Student: How can a small helical binder grip a surface of strands and loops where aromatic rings, threonines and charged groups lie side by side? The target is an E3 ubiquitin-protein ligase from Percomorphaceae, possibly just one domain of it.

Target sequence: MSFTWQNQSEGASGGRGLDGQSGYNTGAATGGGATAGDPAEDENCPICMDKCTNKKQLKCTHEFCAECLEKSTQVIGPTCPVCKDIFGLIEGDQPDGEMKWTCFPSPLPGFPDCGSITIYYNIQSGVQTKKHSNPGKHYYGLTRTAYLPDNKEGNEVLKLLKKAFDQRLIFTVGTSRTTGKDNQVTWNDIHHKTNMTGGAAGFGYPDDRYLGRVKEELKAKGIV

Starting minibinder: MKKELLKLARKELKKNGPVLSEQEMFQFLTNIIEDNSDKMSGDEGFEVYKAVKKMVTKYYESQ

Folding the sequences together gives this model.
Amino acid sequence: MSFTWQNQSEGASGGRGLDGQSGYNTGAATGGGATAGDPAEDENCPICMDKCTNKKQLKCTHEFCAECLEKSTQVIGPTCPVCKDIFGLIEGDQPDGEMKWTCFPSPLPGFPDCGSITIYYNIQSGVQTKKHSNPGKHYYGLTRTAYLPDNKEGNEVLKLLKKAFDQRLIFTVGTSRTTGKDNQVTWNDIHHKTNMTGGAAGFGYPDDRYLGRVKEELKAKGIV
Amino acid sequence: MKKELLKLARKELKKNGPVLSEQEMFQFLTNIIEDNSDKMSGDEGFEVYKAVKKMVTKYYESQ
């Protein structure tokens, strides 16, 4: 029973808001009107380059057509296409399941002055949706545990992981890197310590930078 | 399945507890629970996990 740390071998490529210069690709905006060379049209949408319709202003203050912003959100997520500010909930394709945790007095290596938190994830088997690789096909669930120190920072991470779980970001459905089988629940791109020992190389403790790293991974999903 | 896993855990703890560290023993038993999770509800599996962890902790405190 050896298994590979699936969420740590991932190039969960992703969500980059990348297409910062494709404005011309919206087509309809190529009418000569927007190209009159008059930048005084402060109401122009940065996406379509026409005057904004149903204007929406994000908290970062950038403004767009409501319809253009909706289409952009479908492609790059709830991320401002100008400044990359996250303005909504990023949700994943994690199947239904449960996240529970319990505390124990035994410490983790590197955290001798506190107990430990064990997170217990249970993801049910089911049928894939259109968000998954093989819609309509059965997928096989799993149970996994993960570990945090029971201190201030560990409890902060626990709360953030709960938010990520509720946003369906902890697991996905894909190909097991251990067995090569399709239609398996696998870790997504938020890293967990699945061993209590073994250090950073063993996906366990001690690893004094892990709590900082996982918080940055969560922050990249807008979870703070 | 809960009773069967707890009995197995006690047996493995008696057999391997003197040789493995507490964390090694707990990881070994955790892997067994995970491998059998499809035979239990999520609630049952969580209760087994908690019971096993308490069992392991108590064993190593007495050593």
């Amino acid at each position: 029973m050896s298994f590979t740390w699936q969420n740590q071998s991932e190039g969960a490529s992703g969500g980059r808001g990348l297409d910062g210069q494709s404005g011309y690709n919206t087509g309809a905006a190529t009418g000569g009107g927007a190209t009159a060379g008059d930048p005084a049209e402060d109401e122009n949408c940065p996406i379509c380059m026409d005057k904004c319709t149903n204007k929406k202003q994000l908290k970062c203050t950038h403004e767009f057509c409501a319809e253009c912003l909706e289409k952009s959100t479908q492609v790059i997520g709830p991320t401002c296409p100008v400044c990359k500010d996250i303005f909504g909930l990023i949700e994943g394709d994690q199947p239904d399941g449960e996240m529970k945790w319990t505390c124990f007095p035994s410490p983790l290596p590197g955290f001798p002055d506190c107990g430990s938190i064990t997170i217990y994830y249970n993801i049910q088997s089911g049928v894939q949706t259109k968000k998954h690789s093989n819609p309509g096909k059965h997928y096989y669930g799993l149970t996994r545990t993960a570990y945090l120190p029971d201190n201030k920072e560990g409890n902060e991470v626990l709360k953030l992981l709960k938010k990520a779980f509720d946003q369906r970001l902890i697991f996905t459905v894909g190909t097991s890197r251990t067995t090569g089988k399709d239609n398996q629940v696998t870790w997504n791109d938020i890293h967990h310590k699945t061993n209590m020992t073994g250090g950073a190389a063993g996906f366990g403790y001690p690893d004094d930078r892990y709590l900082g790293r996982v918080k940055e991974e969560l922050k990249a999903k807008g979870i703070v | 399945m809960k009773k069967e896993l707890l009995k197995l855990a006690r047996k493995e703890l008696k057999k391997n507890g003197p040789v493995l560290s507490e964390q090694e023993m707990f990881q070994f038993l955790t892997n067994i629970i995970e491998d059998n999770s499809d035979k239990m509800s999520g609630d049952e599996g969580f209760e087994v996990y908690k019971a096993v962890k308490k069992m392991v902790t108590k064993y190593y405190e007495s050593q």

Tutor: It has to cover nonpolar surface without leaving buried polar groups unpaired. Every structure and binding verdict here comes from computation, not from experiment. The binder has 63 residues, so any higher residue number belongs to the target.

Student: What does E34R+G42Y do to the starting binder?

Tutor: It ranks lower. In the parent sequence, E34 on helix 2 lies against T143 and R144 and hydrogen-bonds to T145, while G42 on helix 3 grazes E98, Y120 and N122. Arginine might repel R144 and tyrosine might crowd its neighbours, but the variant has no reliable pose to check.

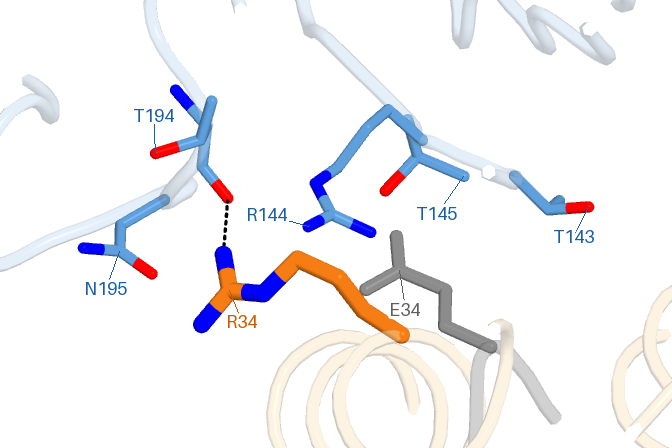
E34R near target T143, R144 and T145, with the old side chain gray, the new one orange and target residues blue. These views use one predicted model apiece and draw its polar contacts as dashes; the text counts only contacts that most of the models share.

Student: And S37A+K53Q?

Tutor: This variant ranks higher and becomes the parent sequence. A37 rests on T143 as serine did. Q53 keeps the contact with F104 and adds a hydrogen bond to the C103 backbone. Elsewhere, E22 and Q23 reach S106, while F26 leaves M196. The new bond may help, but neither mutation can be credited alone.

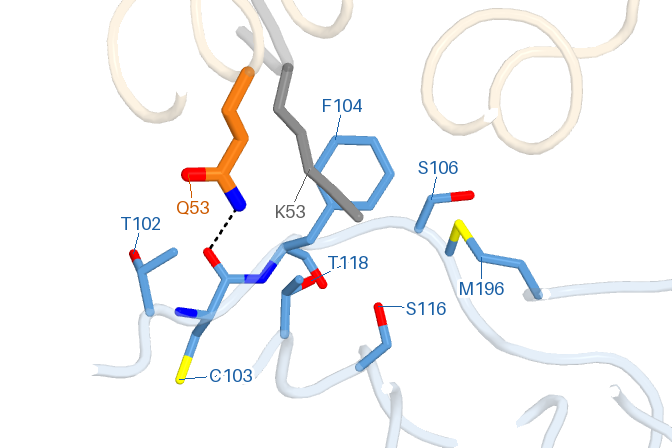
K53Q beside target C103, F104 and T118.

Student: How does N16H+E22M+V56L fare?

Tutor: Predicted binding is stronger, and all three mutations carry forward. Position 16, on helix 1, has no stable target contact either way. M22 replaces a charge against F104 and S106, and L56 settles onto F104, which valine hardly reached. A more nonpolar surround plausibly suits that ring. F26 also gains T118 and Y147, though T30 and E34 lose contacts with T145.

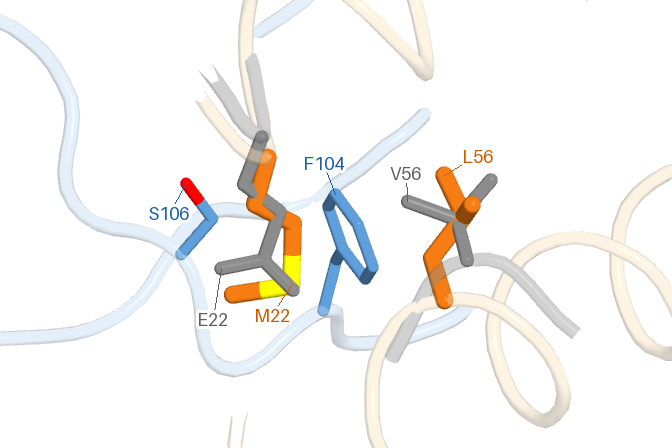
E22M and V56L with target F104 and S106.

Student: What about G42N alone?

Tutor: It underperforms in silico. The glycine backbone hydrogen-bonds to Y120, whereas asparagine touches E98 and bonds to N122 instead. I infer that the close approach glycine allows is worth more than those additions.

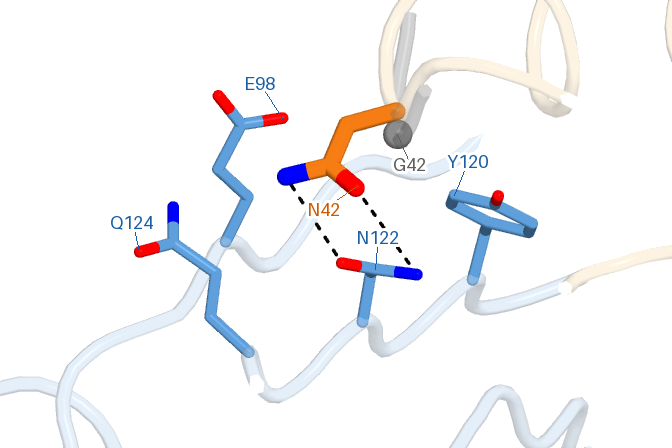
G42N among target E98, Y120 and N122.

Student: What happens with Q53M?

Tutor: It ranks far lower. In the parent sequence, Q53 now hydrogen-bonds to T118 while leaning on F104. Methionine touches T102, F104 and T118 but loses that bond, and contacts from F26, K50 and L56 also disappear. This spot seems to need a polar tip.

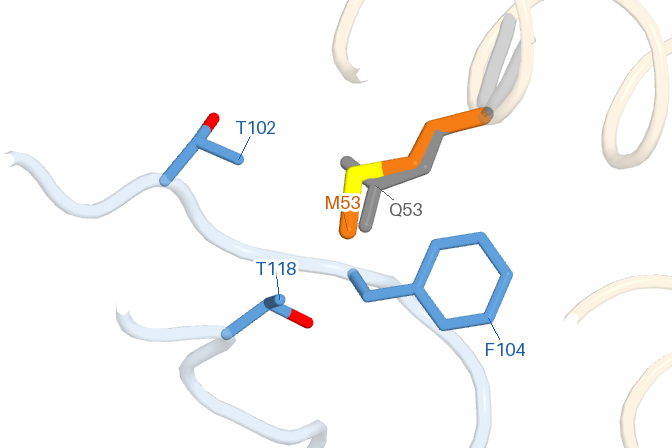
Q53M near target T102, F104 and T118, with the old binder superimposed on the new pose.

Student: And Y49R+T57W?

Tutor: Predicted binding is much weaker. Y49 normally covers Y120 and T145, and T57 meets P105. Burying a charge or forcing in a bulky ring could each be costly, but the variant cannot be placed with confidence, so these remain guesses.

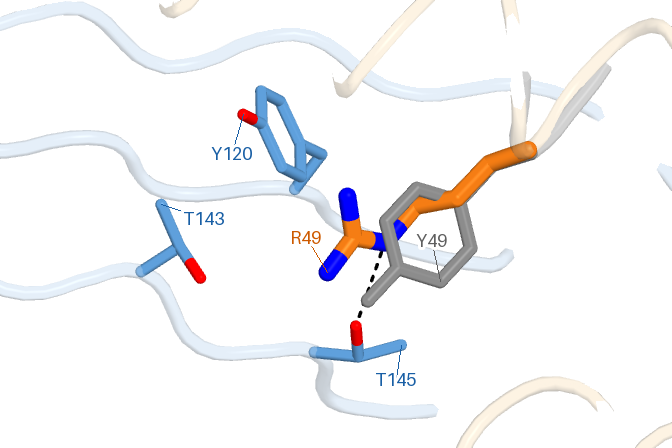
Y49R with target Y120, T143 and T145.

Student: Where does M22T+T30F+G45L land?

Tutor: Far lower in the ranking, with no dependable pose. Threonine shortens the side chain that covers F104 and S106. The other mutations add bulk where T30 skims T145 and Y147 and where G45 skims Y120. Lost packing and crowding are both possible causes.

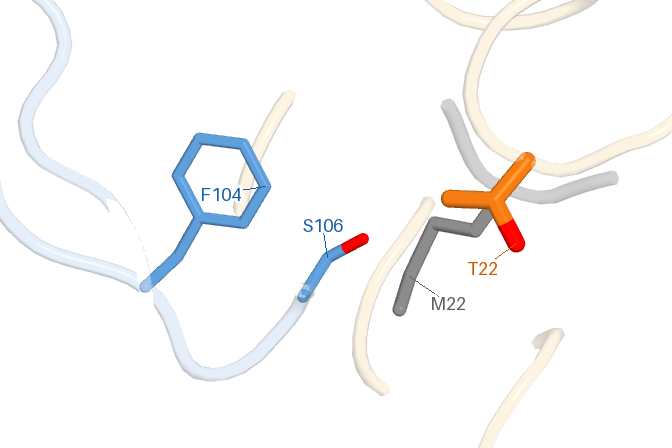
M22T beside target F104 and S106.

Student: What comes of Q23H+F26L?

Tutor: It ranks about level, so the parent sequence stays. H23 preserves glutamine's hydrogen bond to the P107 backbone and its contact with M196, and also bonds to S106. L26 keeps F104 but trades T118 and Y147 for M196. With other contacts shifting too, gains and losses may cancel.

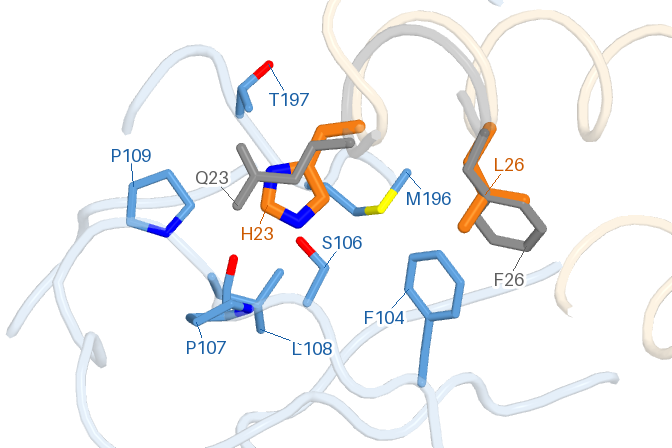
Q23H and F26L near target F104, S106, P107 and M196.

Student: How about D43N?

Tutor: Predicted binding is weaker. D43 forms a salt bridge with K100, although it also sits near the negative E98. Asparagine removes that repulsion but offers K100 only a hydrogen bond, which suggests that the charge pair matters more.

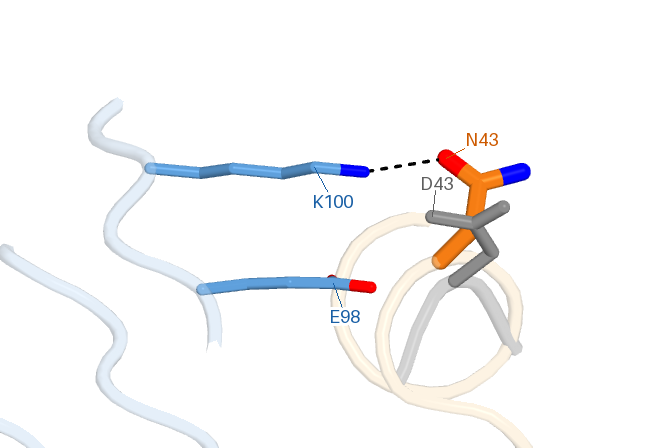
D43N with target E98 and K100.

Student: And T30A?

Tutor: It outperforms the parent sequence in silico and replaces it. Threonine only brushes T145 and Y147, and alanine only brushes Y147, so local contacts explain little. Elsewhere, Q23 gains P109, F26 regains M196, and E34 forms a salt bridge with R144. Perhaps the smaller residue lets helix 2 settle better.

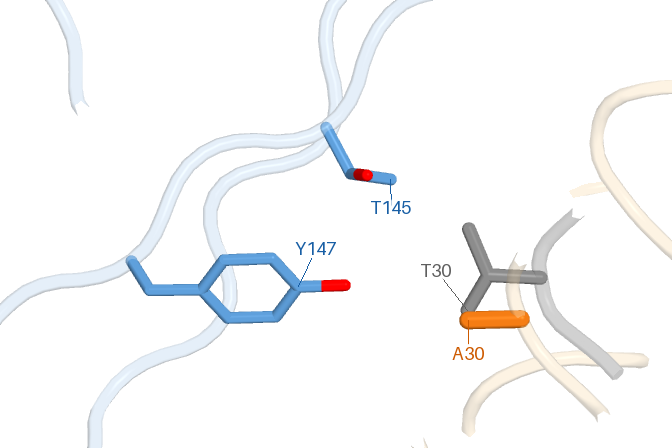
T30A near target T145 and Y147.

Student: What does Q23S+Q27V+Q53N do?

Tutor: It ranks much lower, and its placement is uncertain. In the parent sequence, Q23 hydrogen-bonds to the P107 backbone, Q27 to the M196 backbone and Q53 to T118. Serine and asparagine may fall short of their partners, and valine's side chain cannot hydrogen-bond. Their separate effects are unknown.

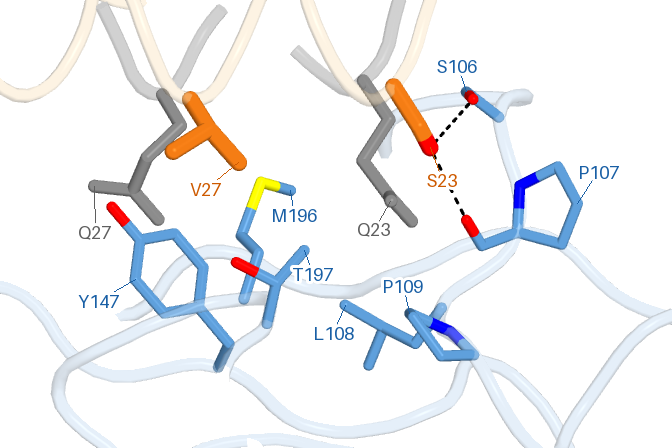
Q23S and Q27V near target P107, Y147 and M196.

Student: How does M22K+Q27S+E34F compare?

Tutor: It underperforms badly in silico, leaving no trustworthy pose. Lysine brings a charge to where M22 lies against F104, P105 and S106. Serine may not reach M196, and phenylalanine cannot replace the salt bridge to R144. Any of these could contribute.

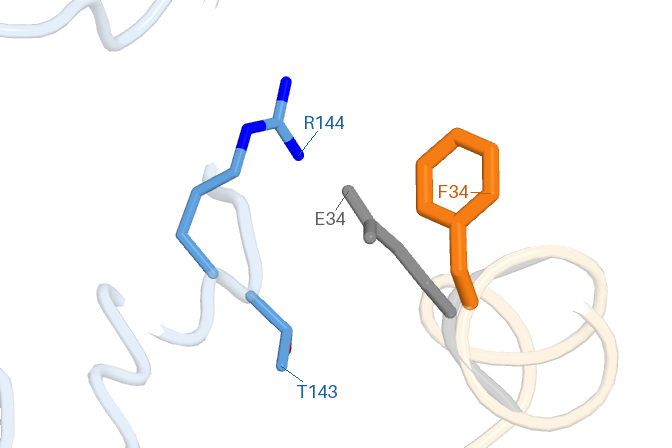
E34F near target T143 and R144, with the variant superimposed on the earlier design's pose.

Student: What about the reversion L56V?

Tutor: It ranks lower. Leucine sits against F104, while the shorter valine scarcely meets it. This isolates one mutation from the earlier trio and supports the idea that leucine's reach helps, although its greater preference for helices could also matter.

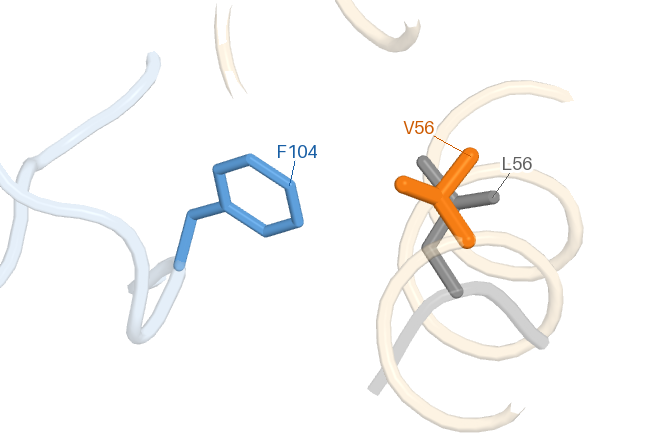
L56V beside target F104.

Student: And Y49L?

Tutor: Predicted binding is much stronger, making this the parent sequence. Leucine contacts Y120 and T145 just as tyrosine did, so its own partners don't explain the gain. Q27, however, now lies against Y147 and hydrogen-bonds to it and to the T194 backbone. Q23 loses P109 and T197, and E34 loses its salt bridge. A smaller nonpolar side chain may let the helices seat differently.

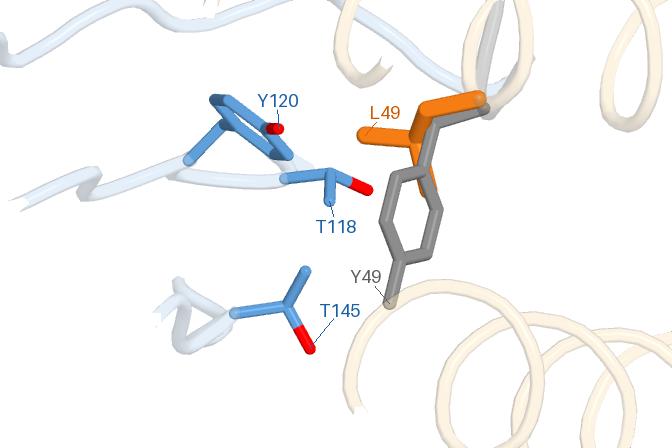
Y49L among target T118, Y120 and T145.

Student: What happens with Q23N+G45L?

Tutor: The variant ranks far lower. N23 retains glutamine's contacts with S106, P107 and M196, L45 presses on Y120 where glycine hardly touched, and Q53 gains a hydrogen bond to T102. These contacts don't account for the drop.

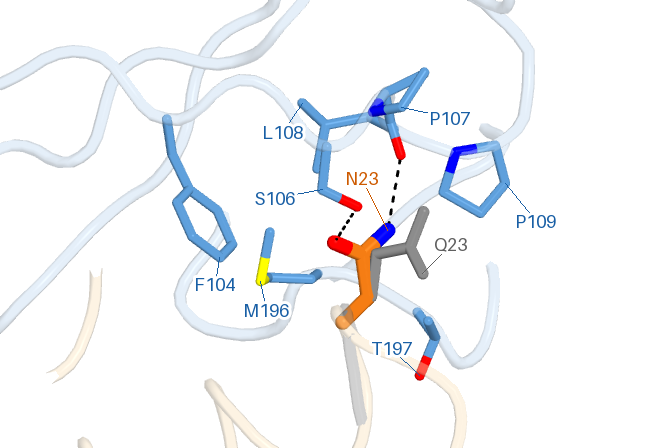
Q23N near target S106, P107 and M196, with the old binder superimposed on the new pose.

Student: And Q23H+L49A?

Tutor: Predicted binding is far weaker, with no convincing pose. Q23 normally holds S106, P107 and M196, and L49 covers Y120 and T145. Histidine was tolerated earlier alongside F26L, so I suspect that alanine leaves a gap, but this pair cannot prove it.

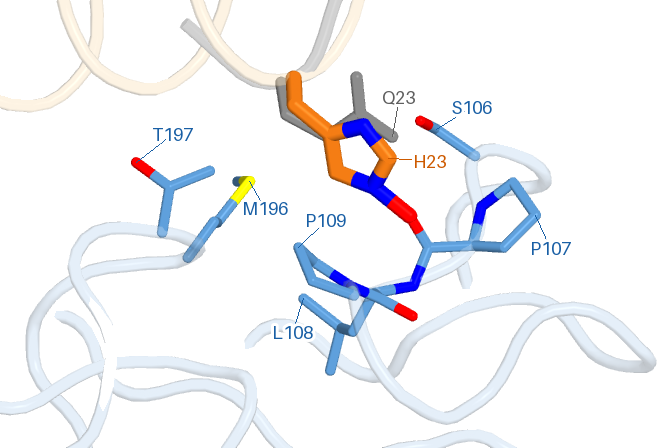
Q23H near target S106, P107 and M196.

Student: Which design comes out best overall?

Tutor: The one carrying N16H+E22M+T30A+S37A+Y49L+K53Q+V56L. It ranks far higher than the start, and its interface is predicted with confidence.

Final sequence: MKKELLKLARKELKKHGPVLSMQEMFQFLANIIEDNADKMSGDEGFEVLKAVQKMLTKYYESQ

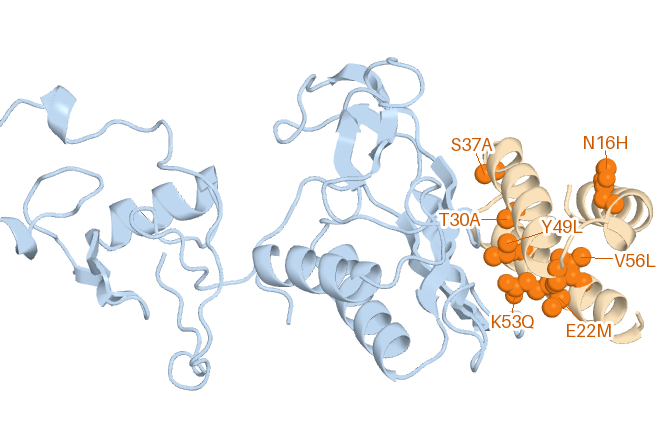
The whole final complex, with the target pale blue, the binder pale orange and side chains that differ from the start as orange spheres.

Student: So what does this target want from a binder?

Tutor: The predictions favor nonpolar cover for its aromatic rings, supplied by helices 2 and 3. That means M22 and F26 around F104, with F26 extending to Y147 and M196, and F46 and L49 over Y120. Leucine is preferred to tyrosine at 49 and to valine at 56, although L56 is not a steady contact in the final model.

They also favor polar side chains long enough to find partners: Q23 for S106 and the P107 backbone, Q27 for Y147 and the T194 and M196 backbones, E34 for T145, and Q53 for T118. Position 43 does better with a negative charge facing K100, and positions 30 and 42 with alanine and glycine, respectively.

The clearest things to avoid are removing the polar tip at 53, neutralizing 43 and enlarging 42. Bulk at 45, and arginine or alanine at 49, also look unfavorable in the predictions, though that evidence comes only from combined mutations.